Interface edits in a minibinder against the FliG C-terminal domain

A phenylalanine on a target helix sits amid leucines and valines, forming a hydrophobic patch with charged edges. The target is a Planctomycetota protein containing the C-terminal domain of the flagellar motor switch protein FliG, and the binder has 80 residues. All structures and outcomes here come from prediction, and none from measurement.

Target sequence: MKCSACPETSDGFAVIPGIGDLGEIRFYCDRDARTQKVKLRYWDGRDLEIGGWRENPDLGKSFYNVVFSFEDLARMRTADLQALLQWVDDKELALSLLGSDSRLLQRVYRAVPPDRARRIRDLQDDPHLPSEVPGGTPQGAREAIVDMVRKL

Starting binder: SRQREQRLKFLNLLKDAANWKQFSADELEIAFRALIFKSRDKEIIDKLAALAGSFAELQPIYDRVRADALKDPELRRIMQ

Structure prediction before any mutation:
Amino acid sequence: MKCSACPETSDGFAVIPGIGDLGEIRFYCDRDARTQKVKLRYWDGRDLEIGGWRENPDLGKSFYNVVFSFEDLARMRTADLQALLQWVDDKELALSLLGSDSRLLQRVYRAVPPDRARRIRDLQDDPHLPSEVPGGTPQGAREAIVDMVRKL
Amino acid sequence: SRQREQRLKFLNLLKDAANWKQFSADELEIAFRALIFKSRDKEIIDKLAALAGSFAELQPIYDRVRADALKDPELRRIMQ
Repeated sequence: MKCSACPETSDGFAVIPGIGDLGEIRFYCDRDARTQKVKLRYWDGRDLEIGGWRENPDLGKSFYNVVFSFEDLARMRTADLQALLQWVDDKELALSLLGSDSRLLQRVYRAVPPDRARRIRDLQDDPHLPSEVPGGTPQGAREAIVDMVRKL
Repeated sequence: SRQREQRLKFLNLLKDAANWKQFSADELEIAFRALIFKSRDKEIIDKLAALAGSFAELQPIYDRVRADALKDPELRRIMQ
């Protein structure tokens, strides 16, 4: 994801206190996180390097799997969600949304053009959808999208 | 579910104090909030409570998150 304050690719995410029990997720590069004085959770785990991450990579990965998962797309700013979804294929997006919470579904449908939202809903109703995505399962598609958040 | 497995794995890793000491108090609070508010699962919450009760440094973090969770009627019913 791009940094919230500049055009650079983000180095991680921050949880911003606000409305809601879990807070809002925003993305920053290292420089702007320091300038904004936000605590950044780095995608590569460099914030855990002192005594831990390099010696215990499972710990950092396990932390990120708890605090940032596919359902947290609903906690992103609309502009960030829109930017992410421009890079996601319609079939992969539709597959990822099978069995997803209704709040997340509505956020995604509102974050794409209306004609794309209709195509996504039609694909979700297609019984052949999993066979049309290589190696396609809902969980695999969700993991691929979360990986895009880290790289884009 | 995969998310449930990931939450249980994380809780199990934190049984070793060397592991939770690598996180700041703010990071642990974020994880504890996720474990309670995102899971809404009695077993996950009970395991978190037991973990927090095992370490004096974790108890205050858990207590802050618990106080917020008790404002939610569903979580109050799960946590008593």

That phenylalanine is target Phe63, flanked by Leu59, Val66 and Val67. Each candidate is compared with the baseline, the best design so far, and edits always refer to the binder.

Candidate 1. Ile30Val and Phe37Ile shrink helix 3 residues that touch target Val67 and target Asp21 and Leu22, respectively. Predicted binding is essentially unchanged, and the baseline stays. Val30 still reaches Val67, while Ile37 makes no lasting contact, suggesting that the Phe37 ring is dispensable.

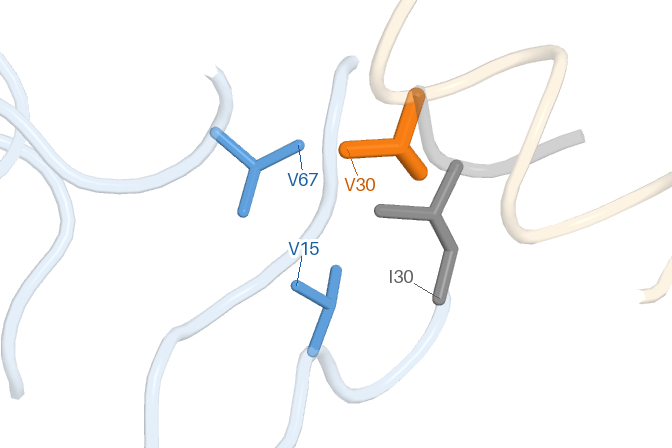
Ile30Val near target Val15 and Val67, with the old side chain gray, the new one orange and target residues blue. The close-ups each come from a single predicted structure, whose polar contacts are dashed; the discussion ignores those that don't recur across predictions.

Candidate 2. Phe10Trp enlarges a helix 1 ring lying against target Ser62, Phe63 and Val66, and Phe23Trp a loop ring against target Leu48, Leu59 and Phe63. The pair ranks far worse and is dropped. No reliable binding mode emerges. At least one indole may be too bulky for the patch.

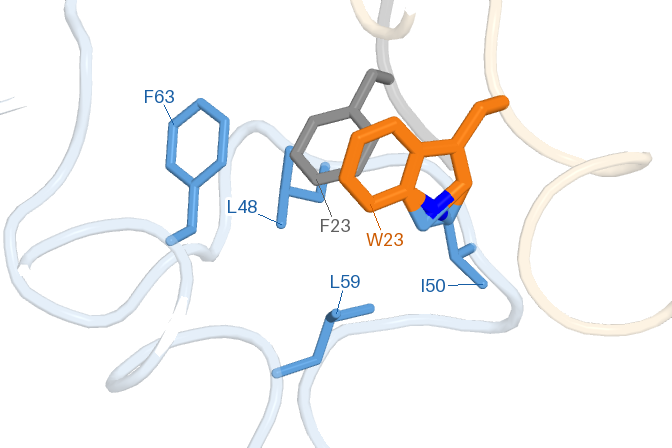
Phe23Trp with target Leu48, Ile50, Leu59 and Phe63.

Candidate 3. Gln6Glu charges a helix 1 residue touching target Asn65, and Ala34Phe replaces a helix 3 methyl group facing target Val66. These edits are predicted to be severely damaging. The binder cannot be placed with confidence, perhaps because a ring does not fit where alanine sits, although the added charge could contribute.

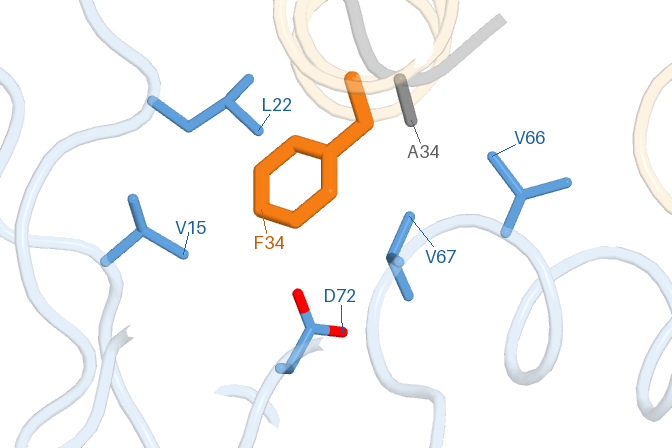
Ala34Phe with target Val15, Leu22, Val66, Val67 and Asp72.

Candidate 4. Gln22Thr, in helix 2, accompanies Ile30Val, Arg33Ala and Ala34Val. On the target, Gln22 touches Leu59 and hydrogen-bonds to the Gly52 backbone, Arg33 bonds to the Asp21 backbone, and Ile30 and Ala34 meet Val67 and Val66. The candidate is predicted to bind worse. Thr22 now bonds through backbone to target Lys39 and Arg41, Val30 moves to Val15, Val34 keeps Val66, and Ala33 only grazes Leu22. The shorter polar side chains may let the binder slip.

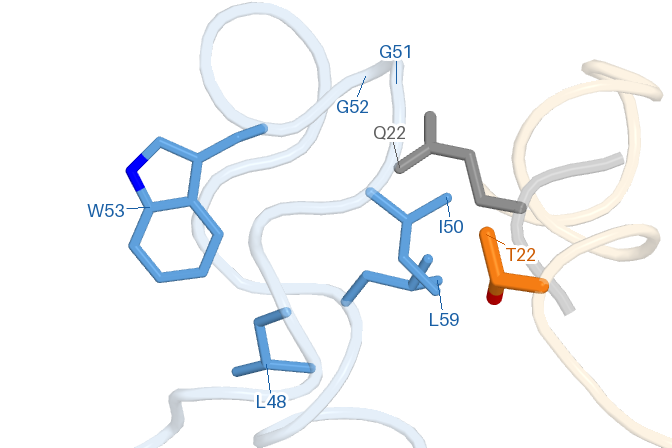
Gln22Thr with target Leu48, Gly52, Trp53 and Leu59.

Candidate 5. Gln3Asn and Asn19Gln alter residues grazing target Glu71 and touching target Leu59, while Ile30Met and Ala31Phe alter those facing target Val67 and Phe63. The set is computed to be strongly unfavorable. No dependable complex forms. Crowding between the new ring and Phe63 is plausible, but the edits are not separated.

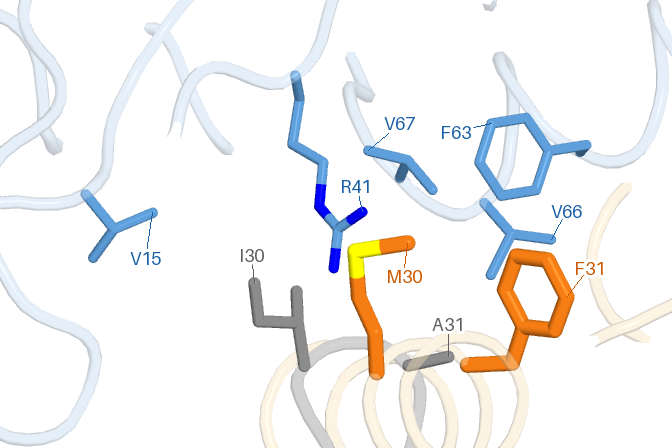
Ile30Met and Ala31Phe with target Arg41, Phe63, Val66 and Val67.

Candidate 6. Arg33His replaces the partner of the target Asp21 backbone. Lys38Ala removes a helix 3 lysine that touches target Leu22, hydrogen-bonds to the Val66 backbone and forms salt bridges with Glu71 and Asp72. Predicted binding is reduced. His33 rests against target Leu22, and Ala38 scarcely reaches Ser69 and Glu71. Losing the positive charge at this acidic edge is a likely cost.

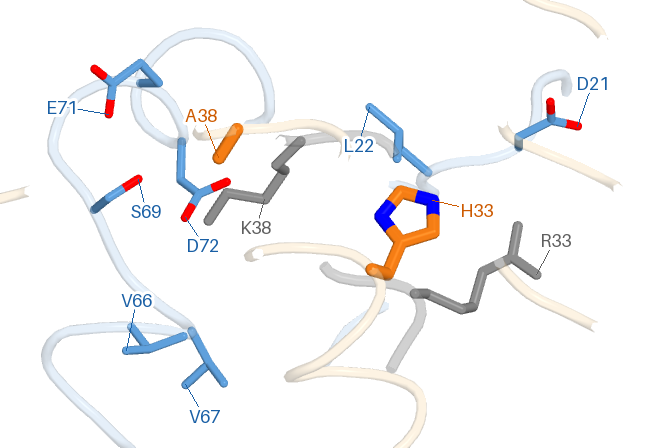
Lys38Ala and Arg33His with target Asp21, Val66, Glu71 and Asp72.

Candidate 7. The edits are Arg2Asn, Leu13Met, Ser24Arg and Glu27Asp. On the target, Arg2 touches Gln139 and pairs with Glu143, Leu13 meets Leu59, Ser24 brushes Lys39, and Glu27 lies against Arg41 and Phe63. This candidate ranks better and becomes the baseline. Asp27 forms a salt bridge with target Arg41, and Met13 extends to Asp58 as well as Leu59. These gains may outweigh the lost Glu143 pairing and the like charges of Arg24 and target Lys39.

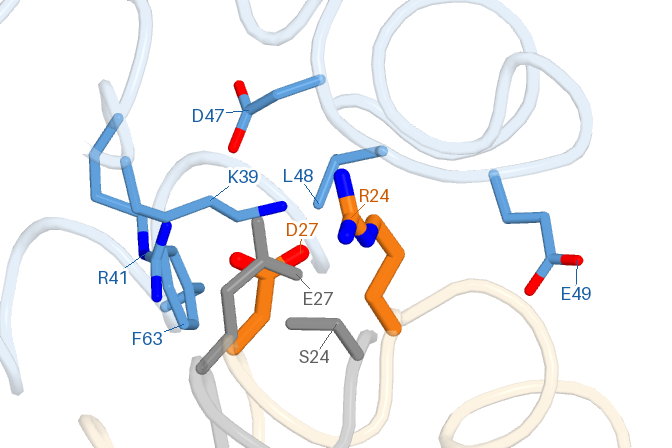
Glu27Asp and Ser24Arg with target Lys39, Arg41, Glu49 and Phe63.

Candidate 8. Met13Lys charges the residue covering target Asp58 and Leu59. Lys38Arg swaps the amine that binds target Val66, Ser69, Glu71 and Asp72 for a guanidinium. The combination is computed to be unfavorable, so the baseline holds. Lys13 touches target Leu59 and Ser62. Arg38 retains Leu22 and Asp72 but loses the other partners and approaches the positive target Arg75, suggesting that charge alone is insufficient here.

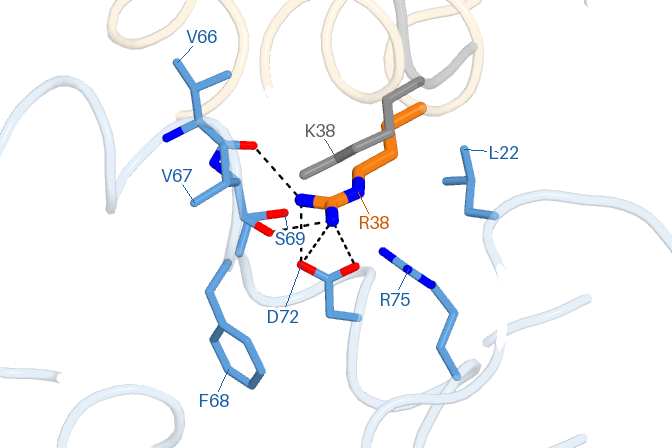
Lys38Arg with target Val66, Ser69, Asp72 and Arg75.

Candidate 9. Asn2Tyr, Phe10Trp, Lys21Ser and Phe37Met change residues that respectively touch target Gln139, cover the Phe63 patch, skim Glu49, and meet Asp21 and Leu22. They are predicted to be tolerated, without displacing the baseline. Trp10 and Met37 preserve their predecessors' contacts, and Tyr2 hydrogen-bonds to target Glu143. Since tryptophan fits at position 10 here, Phe23Trp becomes the likelier problem in candidate 2.

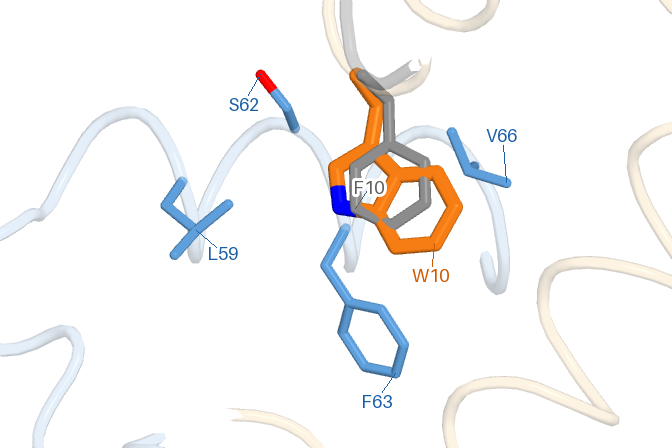
Phe10Trp with target Leu59, Ser62, Phe63 and Val66.

Candidate 10. Phe10Tyr adds a hydroxyl to the ring on target Ser62, Phe63 and Val66, and Ile30Gln puts an amide beside target Val67. Predicted binding is improved, and both edits are carried forward. Tyr10 keeps the same partners. Gln30 still touches Val67 and hydrogen-bonds to target Arg41, while binder Asp27 gains a salt bridge with target Lys39. Glutamine appears to suit this boundary between hydrophobic and basic surfaces.

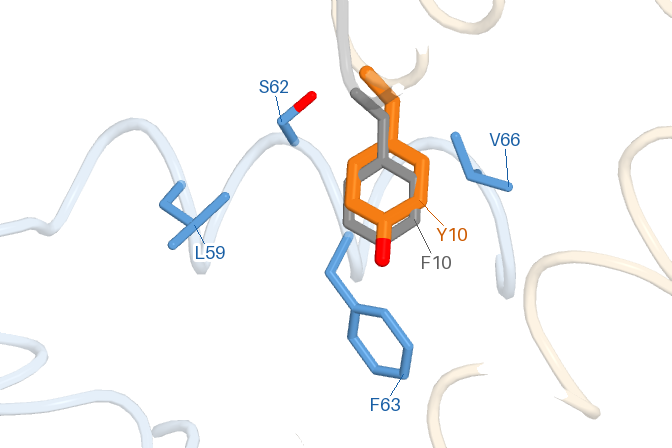
Phe10Tyr with target Leu59, Ser62, Phe63 and Val66.

Candidate 11. Arg33Leu removes the hydrogen-bond donor to the target Asp21 backbone, and Leu35Lys charges a helix 3 residue resting on target Val66. The result ranks much worse. Its placement is uncertain, and either the lost bond or a charge against a hydrophobic surface could be responsible.

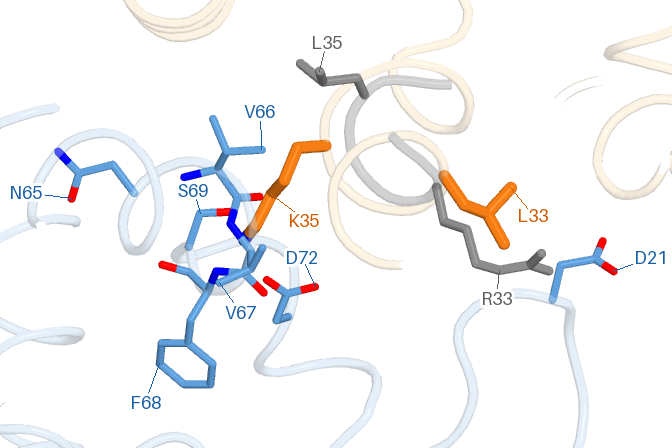
Leu35Lys and Arg33Leu, overlaid on the earlier design's pose, with target Asp21, Asn65 and Val66.

Candidate 12. Phe23Tyr modifies the ring against target Leu48, Leu59 and Phe63. It comes with Arg24Leu, near target Lys39 and Arg41; Asp26Ser, at a salt bridge with Lys39; and Phe37Ser, beside Asp21 and Leu22. Predicted binding is sharply reduced. Tyr23 keeps its neighbors and bonds to the target Leu59 backbone, but Leu24 disengages, Ser26 loses the bridge, and Ser37 retains only Leu22. The missing charge pair or a hydroxyl in hydrophobic surroundings may explain the drop.

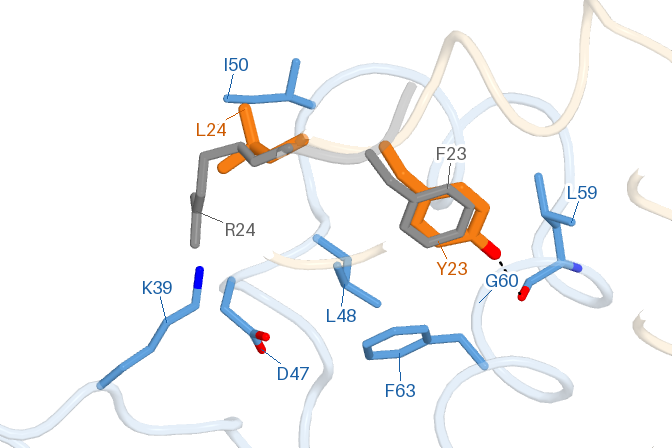
Phe23Tyr and Arg24Leu with target Lys39, Leu48, Leu59 and Phe63.

Candidate 13. In helix 1, Gln6Asn shortens the residue touching target Asn65, and Arg7Tyr replaces a salt-bridge partner of target Glu71. The pair is predicted to be advantageous and joins the baseline. Asn6 keeps Asn65, while Tyr7 lies against Val66 and hydrogen-bonds to Glu71, probably serving both the patch and its polar rim. Binder Gln3 also gains a bond to the Asn65 backbone, and binder Arg24 pairs with target Glu49.

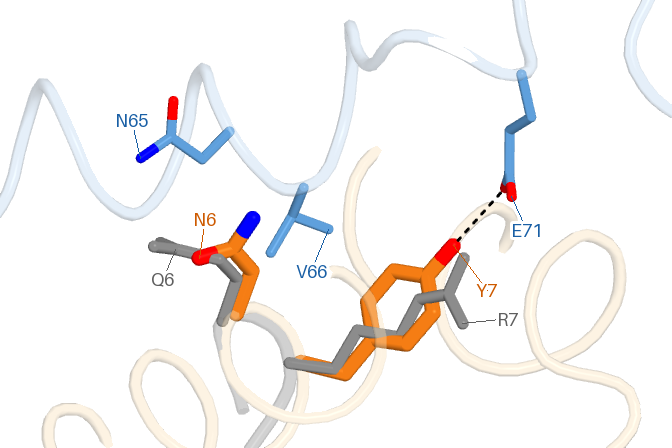
Gln6Asn and Arg7Tyr with target Asn65, Val66 and Glu71.

Candidate 14. Lys9Leu changes a helix 1 residue in slight contact with target Ser62, and Gln30Glu charges the amide that meets target Arg41 and Val67. This candidate is predicted to bind far worse. The binder adopts another pose, with Leu9 on target Leu48 and Glu30 just reaching Tyr64. A carboxylate may be unwelcome beside Val67, or the new leucine may encourage a competing arrangement.

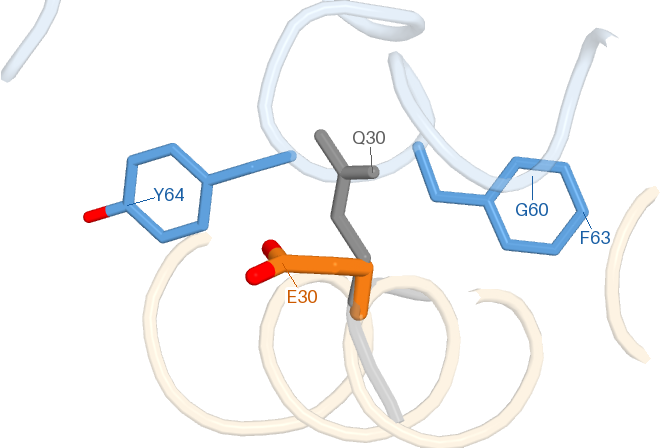
Gln30Glu with target Gly60, Phe63 and Tyr64, the old binder overlaid on the new pose.

Candidate 15. Tyr10Asn, Gln22Met, Gln30His and Lys38Glu replace residues contacting, respectively, the target's Phe63 patch, Gly51 and Leu59, Arg41 and Val67, and the acidic edge. Together they are computed to be highly unfavorable. No trustworthy pose remains, consistent with removing a central ring and turning a negative charge toward target Glu71 and Asp72.

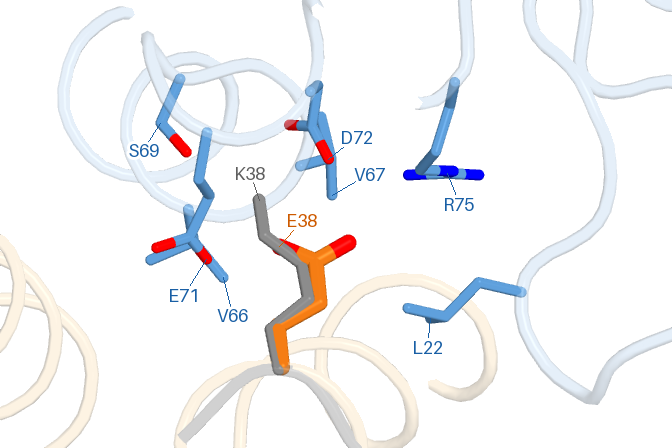
Lys38Glu, overlaid on the earlier design's pose, with target Ser69, Glu71, Asp72 and Arg75.

Candidate 16. Asn2Arg, Asn6Gln and Tyr10Phe restore the starting residues at target Gln139, Asn65 and the Phe63 patch, while Lys38Arg replaces the lysine bonded to target Val66, Ser69 and Asp72. The candidate ranks far worse and is discarded. The restored residues keep those contacts, and Arg2 regains target Glu143. Arg38 holds Ser69 and Asp72, shifts to the Val67 backbone and again nears Arg75, while binder Tyr7 loses its Glu71 bond. A disturbed acidic edge may contribute, though the contacts do not fully explain so large a decline.

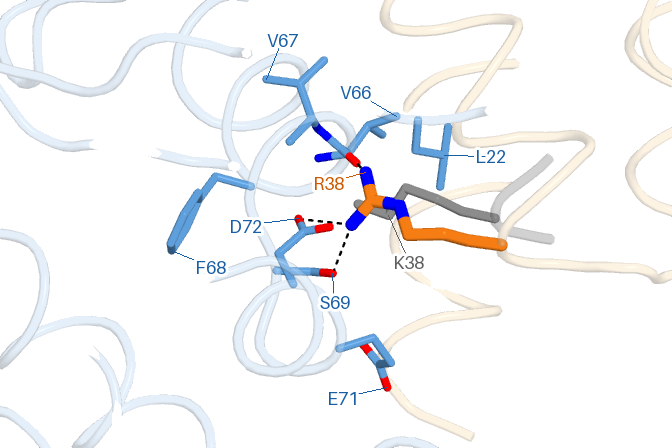
Lys38Arg with target Val66, Val67, Ser69, Glu71 and Asp72.

Candidate 13 is the best overall, ranking far better than the start with a confidently predicted interface. It carries Arg2Asn, Gln6Asn, Arg7Tyr, Phe10Tyr, Leu13Met, Ser24Arg, Glu27Asp and Ile30Gln.

Final binder: SNQRENYLKYLNMLKDAANWKQFRADDLEQAFRALIFKSRDKEIIDKLAALAGSFAELQPIYDRVRADALKDPELRRIMQ

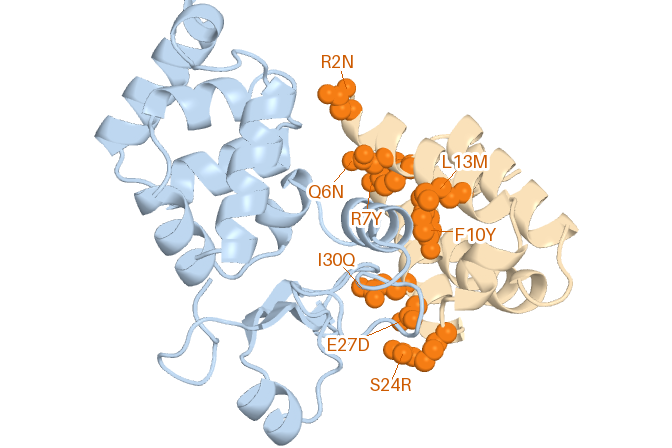
The final complex, with the target pale blue, the binder pale orange and side chains differing from the start as orange spheres.

The predictions favor covering target Leu59, Phe63 and Val66 with an aromatic residue at binder position 10, phenylalanine at 23, small residues at 31 and 34, and hydrophobic ones at 13 and 35. Around this core, they favor Asp26, Asp27 and Gln30 toward target Lys39 and Arg41, Arg33 toward the Asp21 backbone, and Tyr7 and Lys38 toward the Glu71 and Asp72 edge. Binder positions 2 and 37 appear more permissive. Because edits come in groups, individual preferences remain inferences, but the predictions argue against enlarging Phe23, placing rings at 31 or 34, adding charge against the hydrophobic patch, and replacing Lys38, even with arginine.